# Antibody Fv variants against a Flavobacterium DUF2007 protein

The target was a DUF2007 domain-containing protein from Flavobacterium.

Target sequence: MGMMKVFSGGETLALTLQTKLEEAGVDTIVKNNVQTAKVSGAGAKGLAVEVFINEAYFAKANPVIEAFRMSLG

Starting Fv, numbered sequentially along each chain: VH: QVQLVQSGAEVKKPGSSVKVSCKASGYTSNNNAISWVRQAPGQGLEYLGIIVELFDIVNYNEKFKGRVTITADKSTSTAYMELSSLRSEDTAVYYCARLAFGYGGSGYSIDVWGQGTMVTVSS VL: DVVMTQSPLSLPVTLGQPASISCRSSQSLVRYFGTIALYWFQQRPGQSPRRLIYKASNRDSGVPDRFSGSGSGTDFTLKISRVEAEDVGVYYCMQQLKAPPTFGQGTKLEIK

The two are predicted to dock like this:
């Protein structure tokens, strides 16, 4: 089973989603492309913080992800 | 089977407030979003706001900024919408709609609407 | 706000014939992952709205298979393959990509 990206956007929102996913028992990986670009001296324009889950846990994660998307708006 | 029952019709004077309740009965998940939508006579649907229980977030349509308050009481499965400083233009049927995530253990959502509450604002 | 434009606004249809309702958004409704934040609702005379289609093309439970949704980006269609008397009502598209969620003007389906 591979990894699937479930969010790309601002760091605060990415960490909020990560917190609720992990509280629901779903391990996450966060890729902070903005921070990586800043450390390397590259420009960060258009970059995002990404959240990934193992796709094997999609059924457990999906109620959290759907509620999260609803809270955005 | 989930049902949403709203409080009864109200007649209000301009400048007053109204608070509409929306109670869920039947099977529910612990993860719900409750939206409020209104429909003026002969008109289309207009969104007021939403409360998302899992994240404790309430978002409002900015058109109603400062006049709408949306709350929920999880212990009674009841959501509330309060509209203040009422005007004749607020005369409408007010609907609650509940989106329940994880219903039936499926990981998918169920959409249910209340019967509507007529609010009439007249002097 | 995202503007949702429906056409036609009035749709008289002969029983048993197909019907098609168009909805256009002022901006793309595609989320990351390709999911589409477009929904269709039916409001029968004197009743509350009922969701028919979620994420552009998925029928809700209990919705007859004569209803189908399609489209992506900014152009969406609701089709009824064979109109029945119970299909009379107003149909709304709605976006939920950007706050506030916004509805189209509604399409009134009538039997002629």
């Amino acid at each position: 089973m591979g990894m699937m990206k479930v969010f790309s956007g601002g760091e605060t929102l990415a960490l909020t989603l990560q917190t609720k996913l992990e509280e629901a028992g779903v391990d996450t990986i966060v890729k902070n492309n903005v921070q990586t670009a800043k450390v390397s001296g590259a420009g960060a324009k258009g970059l995002a913080v990404e959240v990934f889950i193992n796709e094997a846990y999609f059924a457990k994660a999906n109620p959290v992800i759907e509620a999260f998307r609803m809270s955005l708006g | 089977q989930v049902q949403l029952v709203q409080s009864g019709a109200e007649v209000k004077k301009p400048g007053s407030s109204v608070k509409v309740s929306c109670k869920a009965s039947g099977y529910t998940s612990n993860n719900n979003a409750i939206s409020w939508v209104r429909q003026a006579p002969g008109q289309g649907l207009e969104y007021l706001g939403i409360i998302v229980e899992l994240f404790d977030i309430v978002n409002y349509n900015e058109k109603f900024k400062g006049r709408v308050t949306i709350t929920a009481d999880k212990s009674t499965s009841t959501a509330y919408m309060e509209l203040s400083s009422l005007r004749s233009e607020d005369t409408a049927v007010y609907y609650c709609a509940r989106l329940a995530f994880g219903y039936g253990g499926s990981g998918y959502s169920i959409d249910v609407w209340g019967q509507g509450t007529m609010v009439t604002v007249s002097s | 706000d995202v503007v949702m434009t429906q056409s036609p606004l009035s749709l008289p249809v002969t029983l048993g014939q197909p019907a098609s309702i168009s909805c256009r958004s002022s901006q793309s409704l595609v989320r990351y992952f390709g999911t589409i934040a477009l929904y269709w609702f039916q409001q029968r005379p004197g009743q509350s709205p009922r969701r028919l289609i979620y994420k552009a093309s998925n029928r809700d439970s209990g919705v007859p298979d004569r209803f189908s949704g399609s489209g992506s980006g900014t152009d969406f269609t609701l089709k009824i393959s064979r109109v029945e008397a119970e299909d009379v009502g107003v149909y709304y598209c709605m976006q939920q990509l950007k706050a506030p969620p916004t509805f189209g003007q509604g399409t009134k389906l009538e039997i002629k």

All structures and changes in binding described here were computed, not measured.

1. Heavy-chain V52→L with light-chain F33→L came out far behind the starting sequence in the prediction. V52, in CDR-H2, had rested against A67, M70 and S71 on the target's C-terminal helix, while F33, in CDR-L1, had touched target M4 on a strand. The variant could not be placed reliably on the target and was dropped. Both replacements remained hydrophobic, which suggested that shape mattered at one site or both.

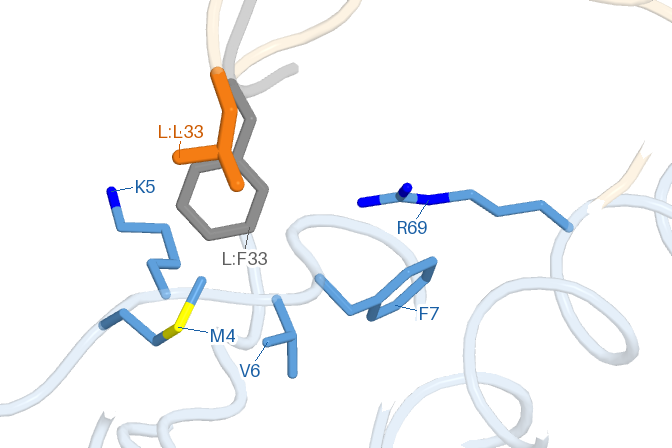
Light-chain F33→L on the parent's pose near target M4, V6 and R69, with the old side chain gray, the new one orange and target residues blue. Each close-up shows one of several predicted models, with close polar atoms joined by dashes; the text goes by what most predictions agree on, which may be fewer bonds.

2. Heavy-chain L54→P with light-chain Y32→F was predicted to be very harmful and was discarded. L54, in CDR-H2, had contacted target V64, whereas Y32, in CDR-L1, had no consistent partner. No dependable complex emerged. Proline may have removed a hydrophobic contact and distorted the loop, though its effect was not isolated.

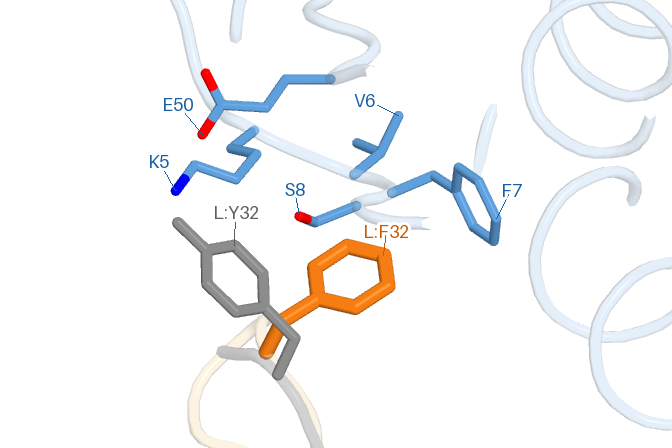
Light-chain Y32→F near target K5, V6 and F7.

3. Heavy-chain L99→G and F101→E, both in CDR-H3, were predicted to destabilize the complex greatly and were not kept. F101 had lain across target P63, E66, A67 and M70, and L99 had grazed M70. The new binding geometry was uncertain, but glutamate probably suited this largely nonpolar patch poorly, especially beside acidic E66, and glycine may have loosened the loop.

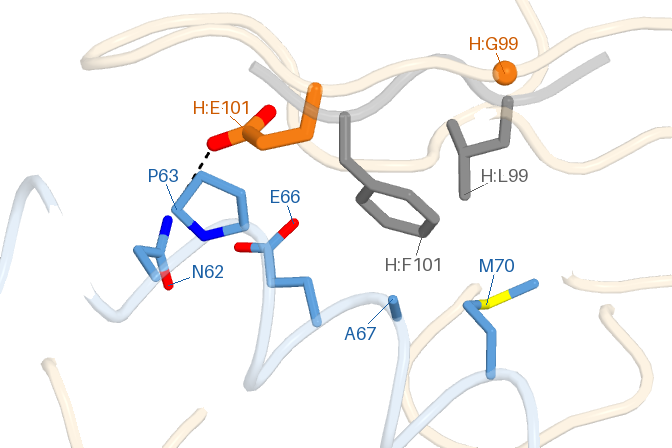
Heavy-chain L99→G and F101→E with target P63, E66, A67 and M70.

4. With heavy-chain F55→Y and light-chain Y32→F, the variant fell far behind in the prediction and was set aside. F55, in CDR-H2, had bridged target helices, touching T16 and K20 on one and A67 and F68 on the other. Y32 had lacked a stable contact. Burying a new hydroxyl between the helices may have been costly, but there was no trustworthy model to show this.

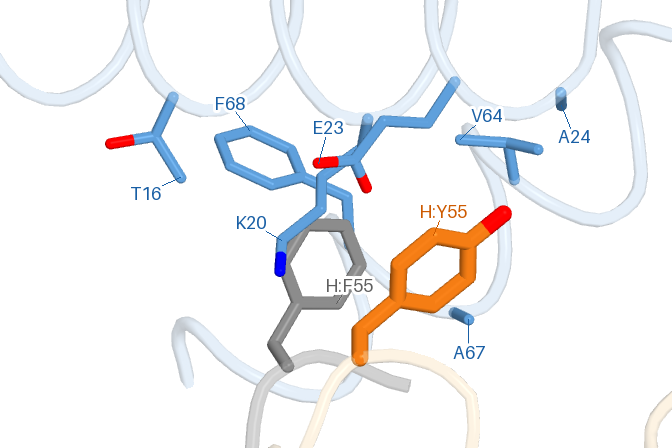
Heavy-chain F55→Y among target T16, K20, A67 and F68.

5. Heavy-chain G102→L and G107→N were predicted to be harmless but no real help, so the parent sequence stayed. G102 had brushed target P63, and neither new CDR-H3 side chain engaged the target consistently. Elsewhere, light-chain Y32 gained a hydrogen bond to the target F7 backbone and light-chain F33 met target R69. Light-chain R31 also drew near R69, and repulsion between these positive charges may have offset the gains.

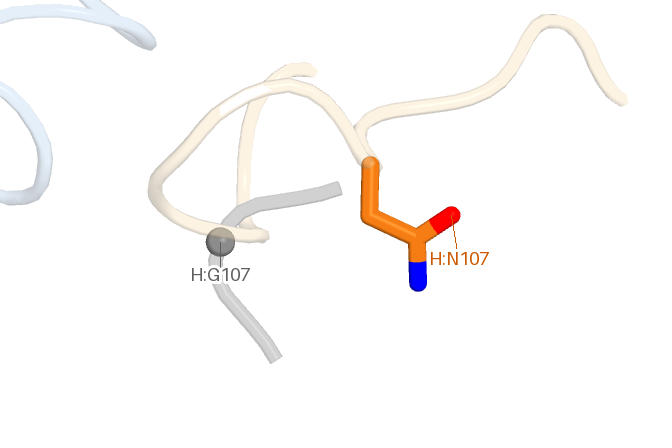
Heavy-chain G107→N with the parent laid onto the variant's pose and no target residue near enough to draw.

6. Heavy-chain I57→L with F101→T was predicted to be strongly destabilizing and was dropped. I57, in CDR-H2, had leaned on target S71, and F101 had covered the same helix between P63 and M70. The variant found no convincing binding position. Threonine was perhaps too small to stand in for the ring, although altered branching at position 57 could also have contributed.

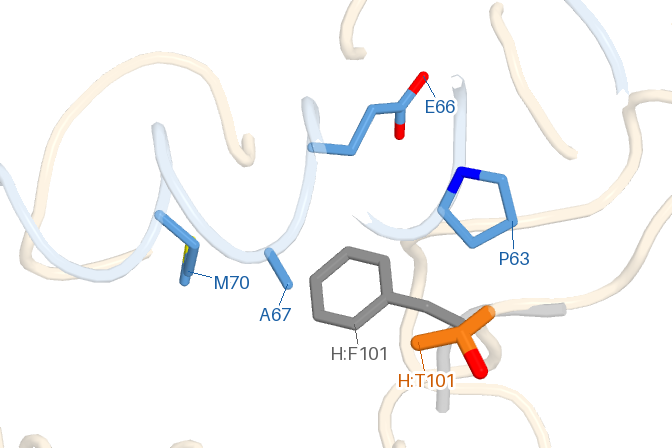
Heavy-chain F101→T facing target P63, E66, A67 and M70.

7. Heavy-chain N59→Y with light-chain F33→I came out far behind in the prediction and was rejected. N59, in CDR-H2, had hydrogen-bonded to the target S71 backbone, and F33 had contacted target M4. With the new pose unresolved, either tyrosine's bulk or the loss of the light-chain ring could have been responsible.

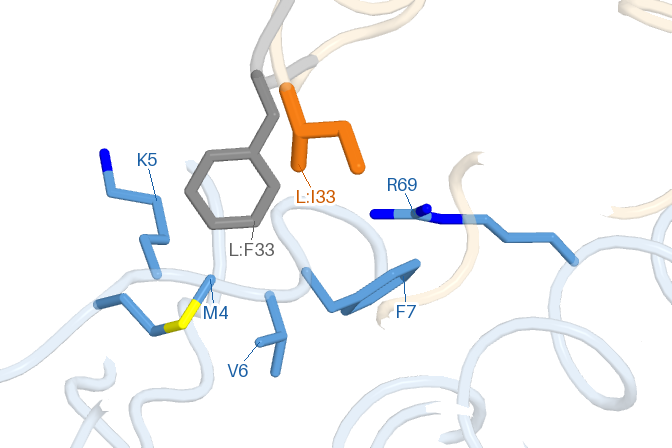
Light-chain F33→I on the parent's pose, near target M4, V6 and R69.

8. Heavy-chain F101→H alone was predicted to be very harmful and was not retained. The parent's contacts with target P63, E66, A67 and M70 gave way to a poorly defined complex. Histidine is also aromatic but smaller and more polar, so this single replacement suggested that the patch needed phenylalanine's broad hydrophobic face.

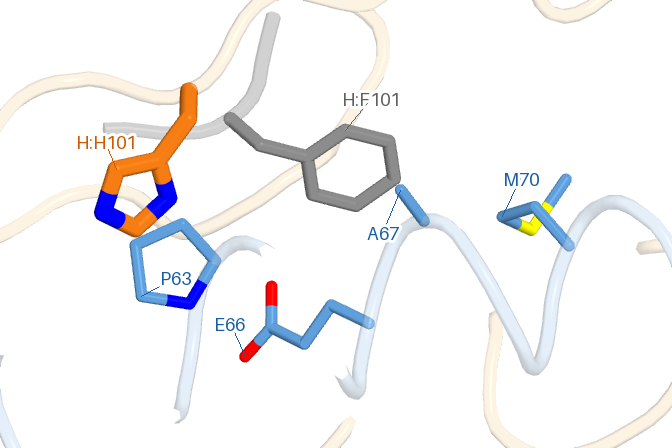
Heavy-chain F101→H beside target P63, E66, A67 and M70.

9. Combining heavy-chain F101→E with light-chain Q96→D was predicted to destabilize the complex severely, leaving the parent sequence in place. Both F101 and Q96, in CDR-L3, had touched target M70. No reliable arrangement was found for the variant. Carboxylates are costly to remove from water and were probably poor neighbors for that methionine.

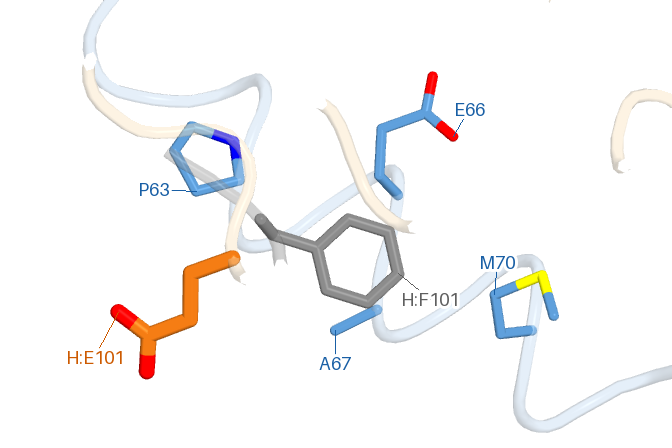
Heavy-chain F101→E near target P63, E66, A67 and M70.

10. Heavy-chain E53→P with light-chain A99→L finished far behind in the prediction and was discarded. E53 had made no lasting target contact, while A99, in CDR-L3, had met the target's terminal G73. The variant's placement was uncertain. Proline might have bent CDR-H2 between the contacting V52 and L54, or leucine might have been too long for its site.

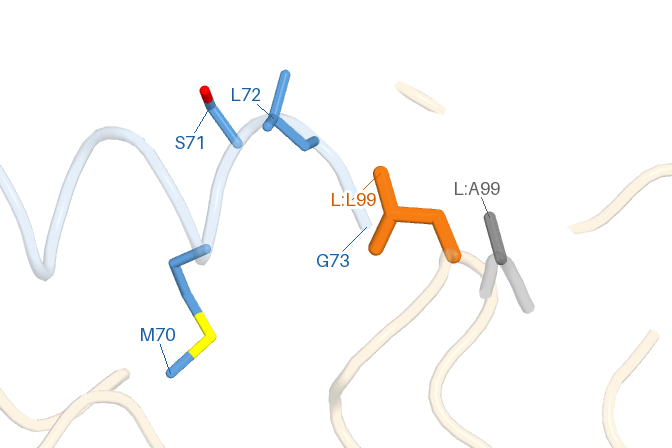
Light-chain A99→L on the parent's pose, beside target M70, S71, L72 and G73.

11. Light-chain A37→L came out far ahead in the prediction, and this variant became the parent sequence. A37, in CDR-L1, had no regular target contact, and leucine only skimmed target E66 and R69. Elsewhere, heavy-chain Y108 settled against target P63 and light-chain Y32 against target F58. The gain came even though heavy-chain N59 lost its hydrogen bond to target S71 and light-chain R31 approached the like-charged target R69. The larger side chain may have worked indirectly, by supporting the surrounding loops.

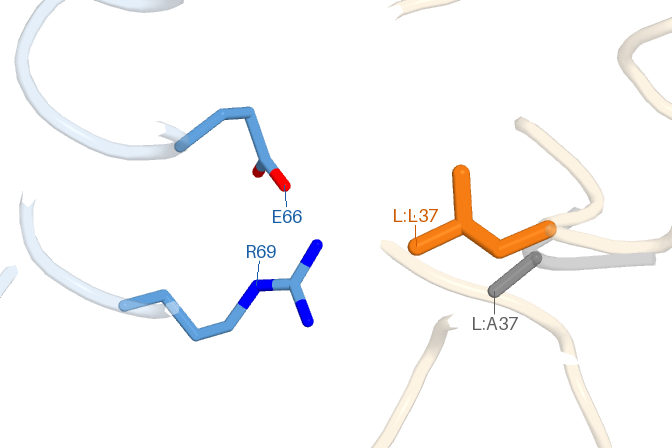
Light-chain A37→L near target E66 and R69, with the earlier binder laid onto the variant's pose.

12. Heavy-chain N31→L was predicted to be very harmful and was dropped. N31, in CDR-H1, had hydrogen-bonded to the target P63 backbone. Leucine, whose side chain cannot form that bond, made only glancing contact, and heavy-chain Y108 also lost touch with P63. The amide appeared to help anchor this end of the helix.

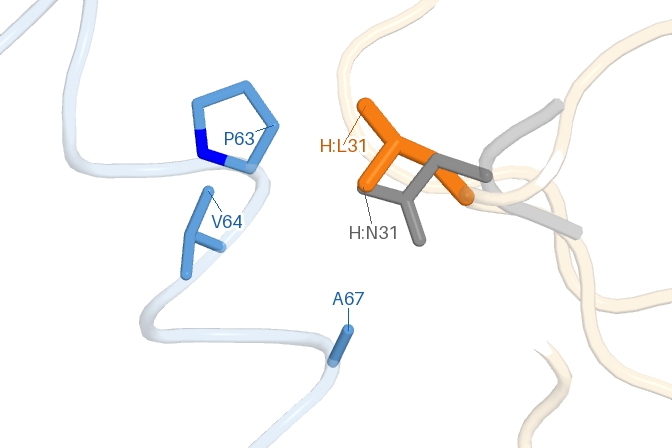
Heavy-chain N31→L beside target P63, V64 and A67.

13. Heavy-chain L54→D with light-chain Q96→N was predicted to be strongly destabilizing and was not kept. In the current parent sequence, L54 lay against target K20 and V64, while Q96 touched target M70 and made a backbone hydrogen bond with target R69. The variant gave no credible pose. Any attraction of aspartate to K20 may not have repaid the lost hydrophobic contact, and asparagine may have fallen short of M70.

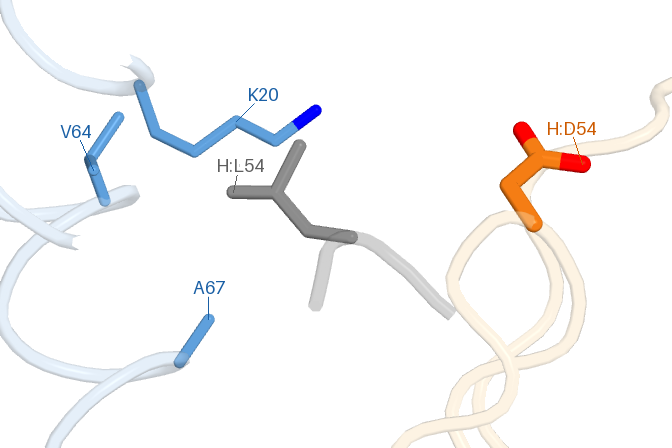
Heavy-chain L54→D on the parent's pose, near target K20, V64 and A67.

14. Heavy-chain L54→F came out far behind in the prediction and was set aside. Phenylalanine preserved the contacts with target K20 and V64 and added a backbone hydrogen bond with K20. Heavy-chain L99 also met target M70, and light-chain Y32 hydrogen-bonded to the target K5 backbone, although heavy-chain Y108 left target P63. These mostly added contacts did not explain so large a setback.

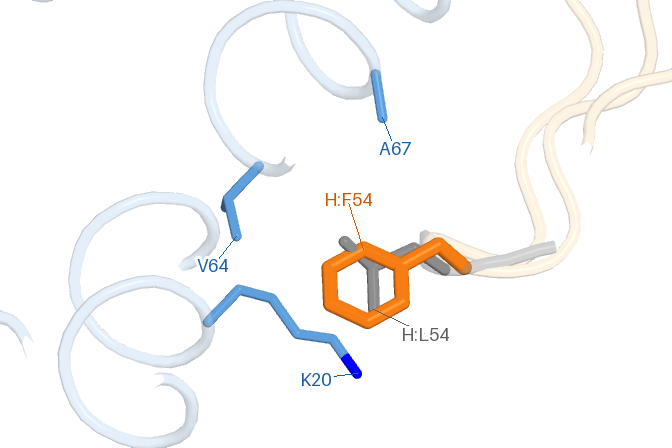
Heavy-chain L54→F with target K20, V64 and A67.

15. Heavy-chain S106→G with light-chain A99→V was predicted to be helpful, and both replacements entered the parent sequence. Valine kept alanine's contact with target G73 and also reached target M70, which heavy-chain V52 no longer touched. Position 106, in CDR-H3, had no persistent contact before or after. A compact hydrophobic group beside methionine was a plausible benefit, but glycine could also have eased the loop's conformation, and neither was tested alone.

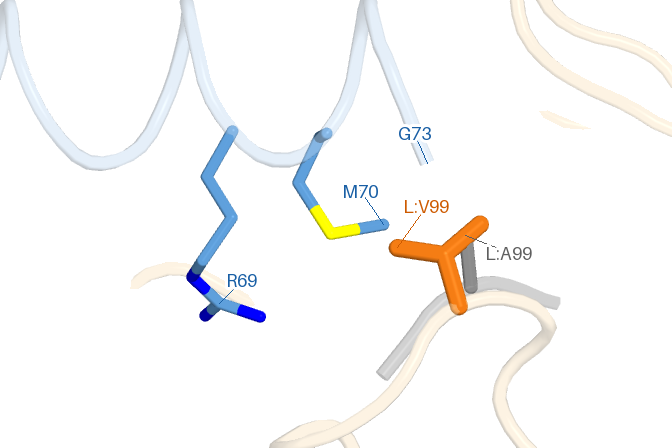
Light-chain A99→V near target R69, M70 and G73.

16. Heavy-chain N31→Y with light-chain R31→W was predicted to destabilize the complex greatly and was discarded. Tyrosine traded the hydrogen bond to the target P63 backbone for contact with target V64. In CDR-L1, tryptophan hydrogen-bonded to target N62 and lay against target I65, E66 and R69, removing both arginine's like-charge pairing with R69 and its salt bridge to E66. Heavy-chain F101 lost target A67 and M70, while heavy-chain Y108 reached A67 and heavy-chain V52 and N59 engaged M70. The new contacts apparently did not make up for those lost, though neither replacement could be singled out.

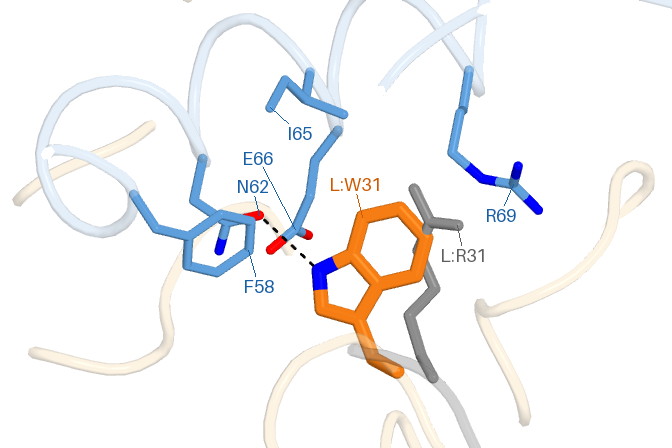
Light-chain R31→W among target N62, I65, E66 and R69.

Variant 15 was the best overall, carrying light-chain A37→L and A99→V and heavy-chain S106→G. It came out far ahead of the starting sequence in the prediction, with moderate confidence in its modelled interface.

Final sequence: VH: QVQLVQSGAEVKKPGSSVKVSCKASGYTSNNNAISWVRQAPGQGLEYLGIIVELFDIVNYNEKFKGRVTITADKSTSTAYMELSSLRSEDTAVYYCARLAFGYGGGGYSIDVWGQGTMVTVSS VL: DVVMTQSPLSLPVTLGQPASISCRSSQSLVRYFGTILLYWFQQRPGQSPRRLIYKASNRDSGVPDRFSGSGSGTDFTLKISRVEAEDVGVYYCMQQLKVPPTFGQGTKLEIK

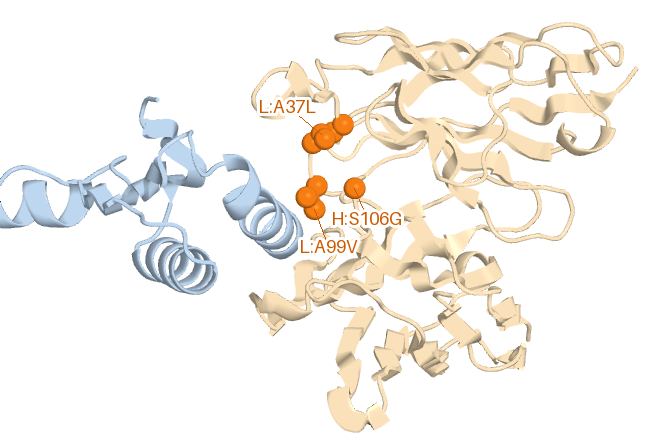
The final complex, with the target pale blue, the binder pale orange and side chains that differ from the start as orange spheres.

The predictions favored hydrophobic coverage of the target's C-terminal helix. Heavy-chain F101 supplied a nonpolar ring over target P63, A67 and M70, and heavy-chain F55 another between the helices, flanked by aliphatic V52, L54 and I57. Polar anchors complemented these: the heavy-chain N31 amide at the target P63 backbone, light-chain R31 at target E66, and light-chain Q96 at target R69 and M70. Light-chain Y32 and F33 added aromatic contact around target M4 and F58.

Single replacements gave the clearest preferences: leucine over alanine at light-chain 37, and retention of heavy-chain N31, L54 and F101. Valine at light-chain 99 was favored in combination with glycine at heavy-chain 106. The predictions argued against a more polar residue at heavy-chain 101, a bulkier ring at heavy-chain 54 and loss of the heavy-chain N31 hydrogen bond. On the weaker evidence of paired replacements, they also disfavored prolines in CDR-H2, aliphatic substitutes for light-chain F33 and acidic side chains facing the target's hydrophobic surface.